Researcher: The target is an anti-sigma regulatory factor from Cyanobacteriota, possibly a single domain of it. Its site is a mostly helical surface that mixes hydrophobic and polar side chains.

The target sequence is: MNNEKPLQESRLQVETDLNALTEVLQWFEEFTSSLLPQQLQSQCQLAFVEGFTNAVRHAHHDLPQITPIELELKLFTHYLEMRIWDKGEPFDLYAKLQEALNQNEDPLSKEGGRGLIFMHQLTDELSYLREPDERNCLLLRKRR

The starting design, a 63-residue minibinder, is: MDEIDELLEEVTSIFSKEEKEEFYKGLEEYKDENPEVFSSENRRKNPKGVLRSYYKFIIQFLW

A model of the two together, with the target as the first chain:
């Protein structure tokens, strides 16, 4: 974690509900539309909404809809940092990503695997780690 | 619209030929099911809302 203060930052909390996708998209657009070139904004927004969908459909699949998903955007001089916290069981995203990238594993590429590939391909840093507060944090960073 | 074209190019860049065909077939069906959303009038009046509808289709397609 760097100690640099972001140039701008914003947080949004939503419930575990794909119907919140419109709100998430609008929030992301409002934060980034004047700050990033269009291509970069599209890449980041696609990666971020894939991360949100992962939180809803995978991490929280057995949790009540009221379970919060916390979202954070921080703009730094050289990159955009995007974070998504979930309260699900720890999940080995790296193992799932490797399975999705394996050309010989067609069944895993049917569903969910494409979203992981997009998060990996469209960003420069991707991590998913359990934090001391018993949440998992998905971190995406895109150089600017 | 340049934004929509860029988004579709980014999404389809990792697809096989078969997946691209499936994607665009699904997209046309989605637009046919939601004609008010994708009408020429709505694209002019609410271009960001139309863009968000493409994101919604893409998420549905990928998951």
């Amino acid at each position: 974690m760097n100690n640099e203060k972001p140039l701008q930052e914003s947080r949004l909390q939503v419930e575990t509900d794909l119907n919140a996708l419109t709100e998430v998209l609008q929030w992301f657009e409002e934060f980034t539309s004047s700050l990033l070139p269009q291509q970069l904004q599209s890449q980041c927004q696609l990666a971020f909404v894939e991360g949100f969908t992962n939180a809803v459909r995978h991490a929280h699949h057995d949790l009540p809809q009221i379970t919060p998903i916390e979202l954070e955007l921080k703009l730094f001089t050289h990159y955009l940092e995007m974070r998504i916290w979930d309260k699900g069981e720890p999940f080995d995203l790296y193992a799932k990503l490797q399975e999705a990238l394996n050309q010989n594993e067609d069944p895993l590429s049917k569903e969910g695997g494409r979203g992981l590939i997009f998060m990996h391909q469209l960003t420069d840093e991707l991590s998913y780690l359990r934090e001391p507060d018993e949440r998992n944090c998905l971190l995406l960073r895109k150089r600017r | 619209m340049d934004e929509i074209d860029e988004l579709l190019e980014e999404v389809t860049s990792i697809f096989s030929k078969e997946e691209k065909e499936e994607f665009y077939k699904g997209l046309e069906e989605y637009k046919d099911e939601n004609p008010e959303v994708f009408s020429s009038e709505n694209r002019r009046k609410n271009p960001k809302g139309v863009l968000r509808s493409y994101y919604k289709f893409i998420i549905q397609f990928l998951w």

How do they meet?

Modeller: The binder's first helix lies against target Gln38, Gln43 and Phe118, while its fourth helix and C-terminus run from target Leu25 past Val49 to Arg57. All the structures and binding effects here are computed predictions, not laboratory measurements.

Researcher: Each round builds on the best so far, the working design. What does D2M/E10W/K48R/R52Y do to the start?

Modeller: It is predicted to bind worse, so the start stays. Binder Tyr52 hydrogen-bonds to the backbone of target Leu25 but gives up the salt bridge to Glu29, which binder Arg48 takes over. Binder Trp10 loses the hydrogen bond to target Gln43, and Met2 engages target Gln38 as binder Glu3 and Glu6 let go of it. No single substitution can be blamed.

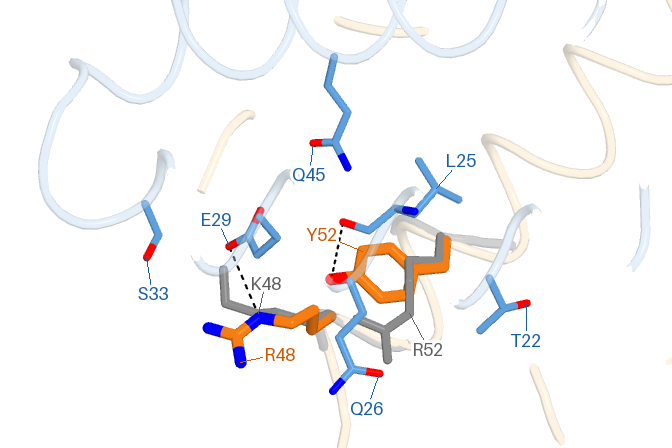
R52Y and K48R near target Leu25, Gln26 and Glu29, with old side chains gray, new ones orange and target residues blue. The close-ups each come from a single predicted structure, whose polar contacts are dashed; the text counts only contacts that most of the models share.

Researcher: What about V11L?

Modeller: Predicted affinity is lower. Binder Val11 touches target Leu46 and Phe118, whereas leucine keeps only Phe118. Hydrogen bonds shift elsewhere too, appearing at target Ser42 and disappearing at Gln38 and Glu50, so the longer side chain may alter how the binder sits. Valine stays.

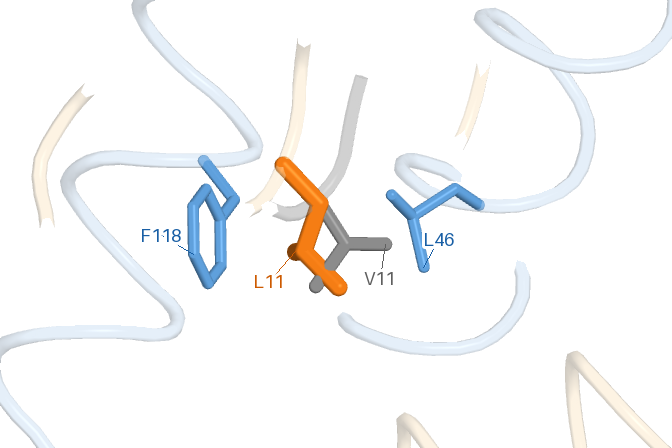
V11L beside target Leu46 and Phe118.

Researcher: And W63H, at the C-terminus?

Modeller: That is a predicted gain, and it enters the working design. Histidine keeps tryptophan's hydrogen bond to target Glu50 and its packing with Thr53 and Arg57, but loses Asn54, Gly112 and a backbone hydrogen bond to Arg57. The smaller ring may fit more easily, though the contacts alone do not explain the gain.

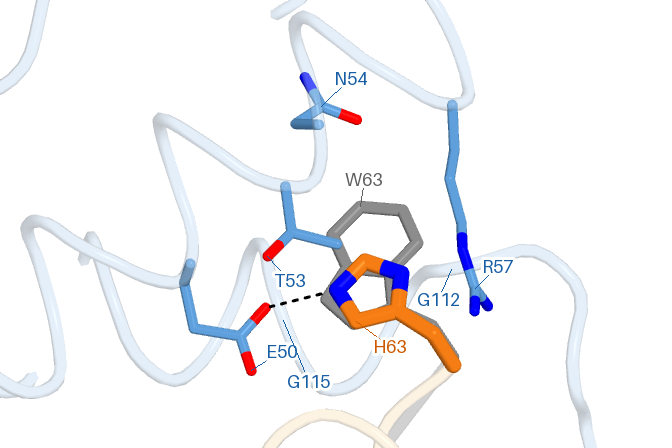
W63H among target Glu50, Thr53, Asn54 and Arg57.

Researcher: What if that position changes again, with H63N?

Modeller: Predicted binding is about the same, and His63 stays. Asparagine still hydrogen-bonds to target Glu50 but no longer rests against Thr53 or Arg57, suggesting that this packing adds little in this design.

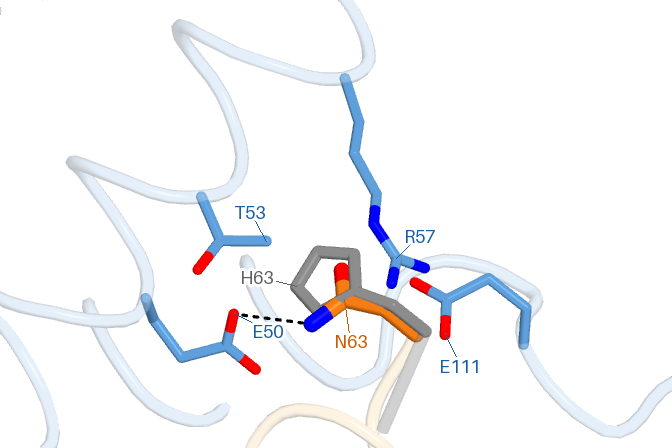
H63N with target Glu50, Thr53 and Arg57.

Researcher: How does the charge reversal E18K fare?

Modeller: It makes no real difference in silico and is not kept. Position 18, in the binder's second helix, has no lasting contact with the target as either glutamate or lysine, which probably explains the indifference.

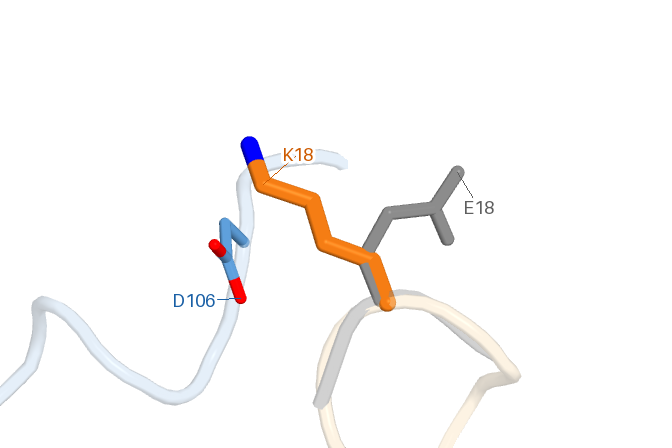
E18K shown with target Asp106.

Researcher: What does Y55F do?

Modeller: Predicted affinity holds level, so tyrosine remains. Either ring on the binder's fourth helix lies against target Leu25, Gln45 and Leu46. Phenylalanine lacks only the hydroxyl, so that group appears dispensable for this packing.

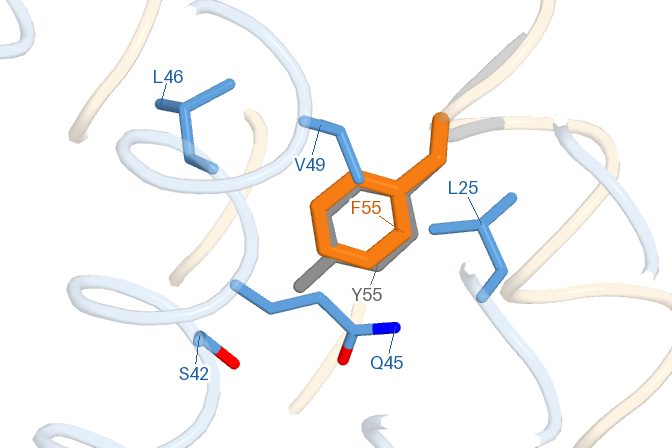
Y55F against target Leu25, Gln45 and Leu46.

Researcher: And I59N, one helical turn along?

Modeller: It is expected to bind about equally well, and Ile59 stays. Isoleucine contacts target Leu21, Val49, Glu50 and Thr53. Asparagine drops Glu50 but adds a hydrogen bond to Thr53, which may offset the cost of putting an amide beside hydrophobic residues.

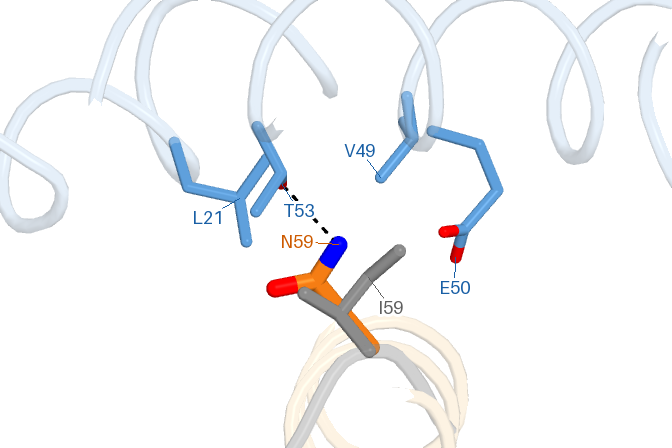
I59N among target Leu21, Val49, Glu50 and Thr53.

Researcher: What comes of E6K/E22R/I59L/F61Y?

Modeller: The combination underperforms in silico and is dropped. Binder Lys6 loses the glutamate's hydrogen bonds to target Gln38 and the Gln39 backbone, and binder Arg22 cannot keep the salt bridge to target Lys110. Binder Leu59 loses target Thr53, while position 61 has no steady partner before or after. The lost polar bonds are a plausible cause, but nothing isolates them.

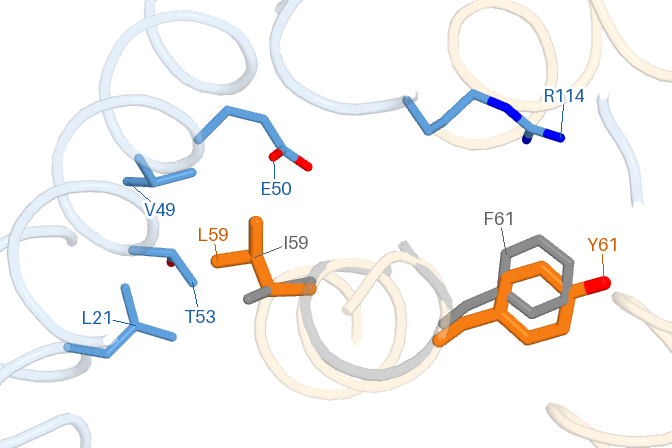
I59L and F61Y with target Leu21, Val49, Thr53 and Arg114.

Researcher: How about L62F, near the end of the fourth helix?

Modeller: There is no clear predicted change, so leucine stays. Binder Leu62 touches target Glu50 and Phe118, and phenylalanine retains only Phe118. New packing elsewhere, including binder Leu7 and Ile58 against target Leu46, may compensate.

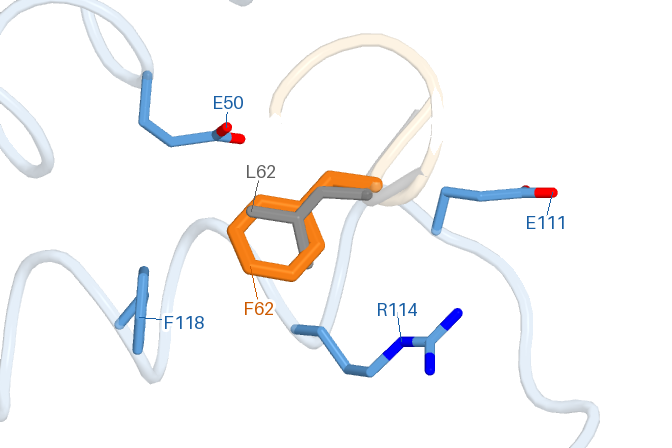
L62F near target Glu50, Arg114 and Phe118.

Researcher: And a polar residue there, L62Q?

Modeller: It matches the working design in silico without replacing it. Glutamine hydrogen-bonds to target Glu50, where leucine only packed, and lies along Arg114 and Phe118. With both charged and aromatic neighbours, this position seems to accept either kind of chemistry.

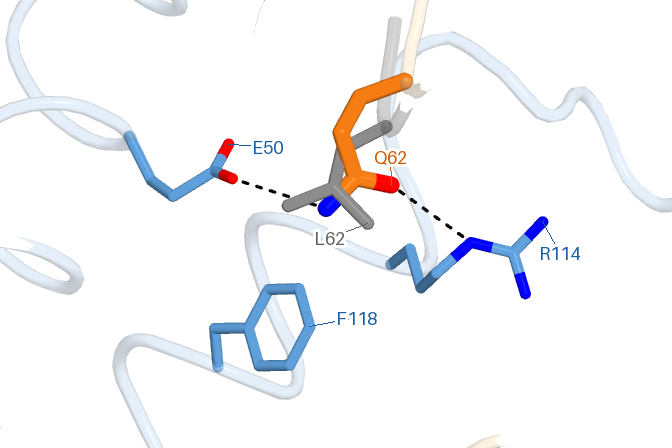
L62Q beside target Glu50, Arg114 and Phe118.

Researcher: What happens with F15L/I59V/L62V/H63W?

Modeller: This is expected to be a stronger binder, and all four substitutions are carried forward. The restored binder Trp63 keeps the hydrogen bond to target Glu50 and packs against Gly112 and Gly115, where histidine touched Thr53 and Arg57. Binder Val59 retains target Leu21 and Val49, binder Val62 meets target Arg114 and Phe118, and binder Leu15 loses the Phe118 contact. Smaller neighbours may let the indole settle against the glycines, which have no side chains to obstruct it, but the credit cannot be divided.

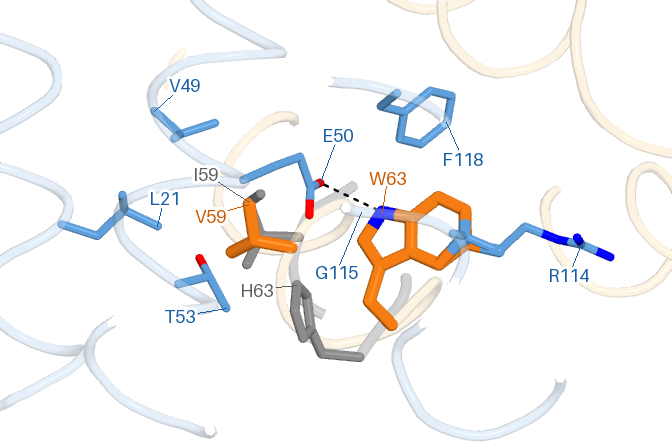
H63W and I59V with target Leu21, Val49, Glu50 and Gly115.

Researcher: What does E19Q do in the second helix?

Modeller: Predicted affinity is essentially unchanged, and Glu19 stays. Its salt bridge to target Arg114 gives way to a hydrogen bond with Asp106 and packing against Leu108, apparently an even trade.

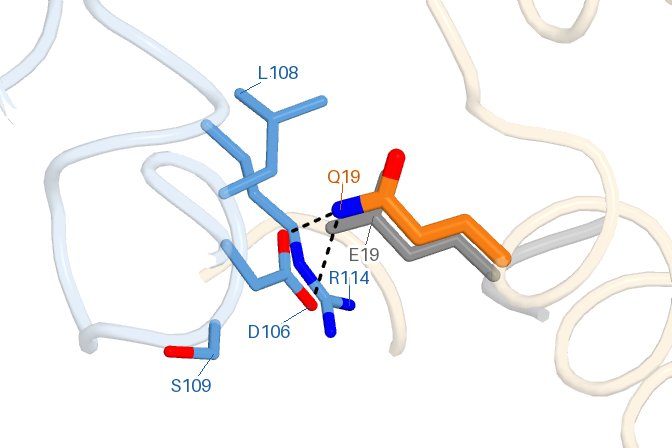
E19Q near target Asp106, Leu108 and Arg114.

Researcher: And M1T/R52K/Y55T/W63E?

Modeller: It is predicted to bind far worse and is discarded. The binder can no longer be placed reliably, so only the old contacts can be described. Binder Met1 bonded to target Gln38, Arg52 paired with target Glu29, and Tyr55 covered target Leu25, Leu46 and Val49. Replacing binder Trp63 also puts an acid where a hydrogen bond was donated to target Glu50. Lost aromatic packing and charge repulsion could both contribute.

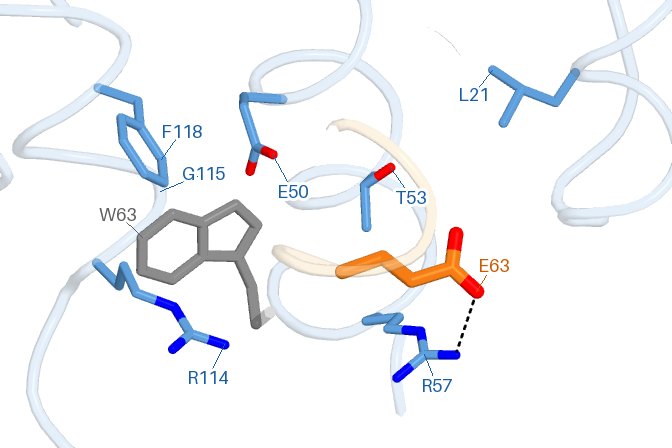
W63E with target Glu50, Thr53, Arg57 and Gly115.

Researcher: What about E10I, in the first helix?

Modeller: Predicted affinity is higher, and Ile10 joins the working design. Glutamate hydrogen-bonded to target Gln43, whereas isoleucine packs against both Ser42 and Gln43. Binder Val59 also gains target Thr53, while binder Val11 loses target Leu46. A charged group is costly to strip of water, so a compact hydrophobic side chain may suit this uncharged patch even without the hydrogen bond.

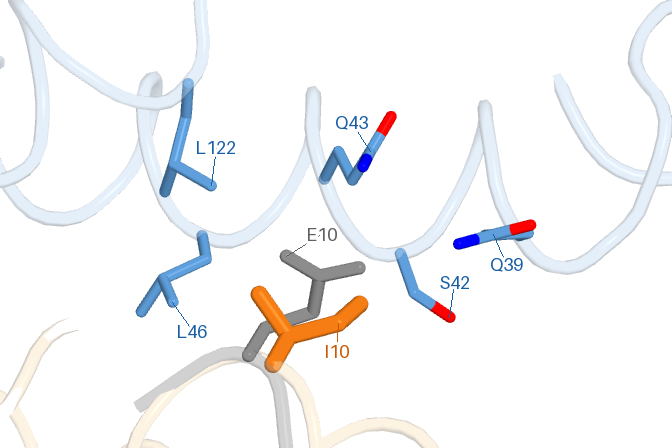
E10I beside target Ser42, Gln43 and Leu46.

Researcher: How does E3A/E6R/E22D/Y55R turn out?

Modeller: It brings a large predicted loss, with no dependable binding arrangement, and is not kept. In the working design, binder Glu3 touches target Gln38, Glu6 hydrogen-bonds to target Gln38 and Ser42, and binder Glu22 has no steady partner. Arginine at binder position 55 would bring a charge to target Leu25, Leu46 and Val49 in place of a ring. That looks unfavorable, but the other substitutions may share the blame.

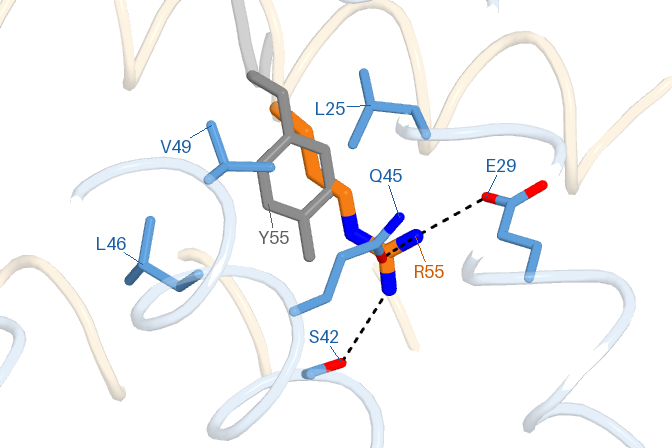
Y55R with target Leu25, Gln45, Leu46 and Val49.

Researcher: What of E6K/I14D/K56Y/V59I?

Modeller: That is expected to be a weaker binder, so the working design stands. Binder Ile14 packs against target Phe118, Gln121 and Leu122, whereas aspartate only grazes Gln121. Binder Lys6 forfeits the hydrogen bonds to target Gln38 and Ser42. Binder Tyr56 adds hydrogen bonds to the target backbone at Leu18, Asn19 and Thr22, and Ile59 reaches target Leu18 while leaving Val49 and Thr53. The new contacts apparently do not make up for the losses.

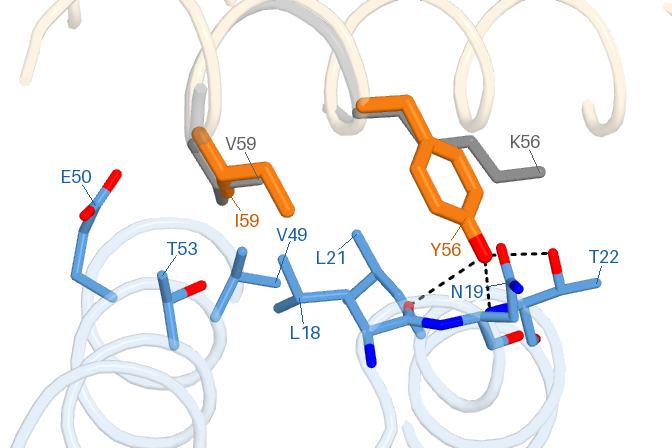
V59I and K56Y near target Leu18, Asn19, Leu21 and Thr22.

Researcher: And I14H/E22H/V59L/W63N?

Modeller: This round underperforms in silico and is set aside. Binder His14 hydrogen-bonds to target Gln121 but leaves Phe118 and Leu122. Binder Asn63 keeps the bond to target Glu50 with none of tryptophan's packing. Binder His22 picks up target Leu108, and Leu59 exchanges target Thr53 for Glu50. Since asparagine could stand in for histidine at 63, position 14 is a reasonable suspect, though the surrounding sequence now differs.

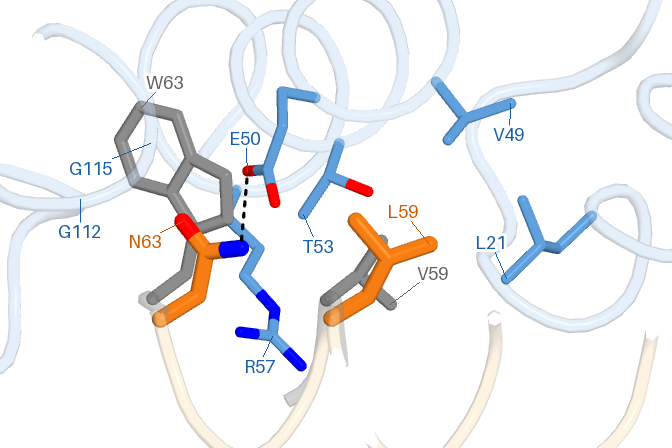
W63N and V59L with target Val49, Glu50, Thr53 and Gly112.

Researcher: What does I14M/I58V/Q60N/W63F give?

Modeller: Predicted binding is comparable, and nothing is adopted. Binder Met14 preserves isoleucine's contacts with target Phe118, Gln121 and Leu122, and position 58 stays at the fringe of the interface. Binder Phe63 cannot hydrogen-bond to target Glu50 but packs broadly, reaching Arg57 and His58, while binder Asn60 gains a hydrogen bond to target Arg57. These changes may balance out.

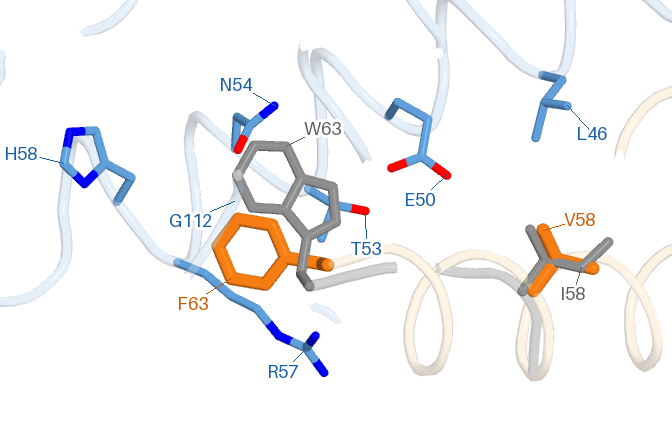
W63F and I58V among target Leu46, Glu50, Arg57 and His58.

Researcher: How about E3R?

Modeller: It is neither a predicted gain nor a loss, so Glu3 stays. Arginine keeps the contact with target Gln38 and adds hydrogen bonds to Gln41, Ser42 and Gln45. These may merely replace bonds to water while restraining a flexible side chain.

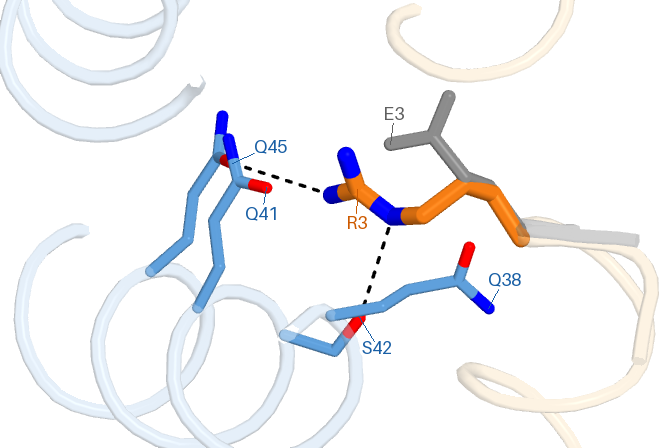
E3R near target Gln38, Gln41, Ser42 and Gln45.

Researcher: Which design is best overall?

Modeller: The one carrying E10I/F15L/I59V/L62V, with position 63 back at tryptophan. It is predicted to bind far better than the start, and its interface is modelled with confidence.

Its sequence is: MDEIDELLEIVTSILSKEEKEEFYKGLEEYKDENPEVFSSENRRKNPKGVLRSYYKFIVQFVW

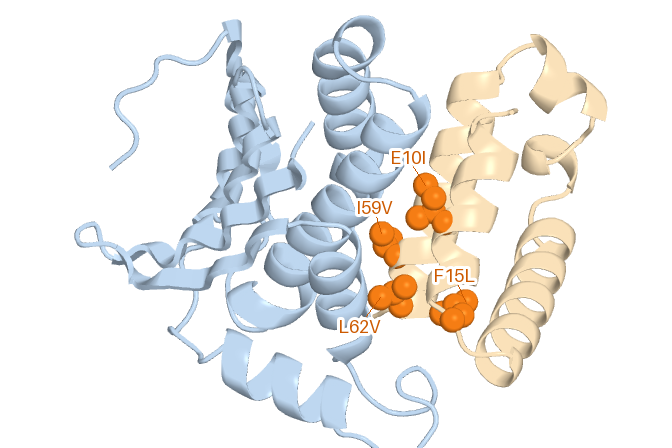
The whole final complex, with the target pale blue, the binder pale orange and side chains that differ from the start as orange spheres.

Researcher: So what does this target want from a binder?

Modeller: On the binder's first helix, the predictions favor isoleucine over glutamate at 10, against target Ser42 and Gln43, and valine over leucine at 11, beside target Phe118. They also point to a hydrophobic residue at 14, covering target Phe118 and Leu122, and glutamate at 6, bonding to target Gln38 and Ser42, although that evidence comes from combined substitutions.

On the fourth helix, they favor an aromatic ring at 55 over target Leu25, Leu46 and Val49, with binder Arg52 kept opposite target Glu29. Positions 59 and 62 tolerate amides that find a hydrogen bond, but the best design has valine at both, together with Leu15 and Trp63. The preference at 63 seems to depend on its neighbours, with room for a hydrogen-bond donor to target Glu50, a ring that packs nearby, or both.

The things to avoid, each seen only alongside other substitutions, are a positive charge at 6, a polar residue at 14, loss of the ring at 55 and an acid at 63. Extra hydrogen bonds alone do not reliably raise predicted affinity.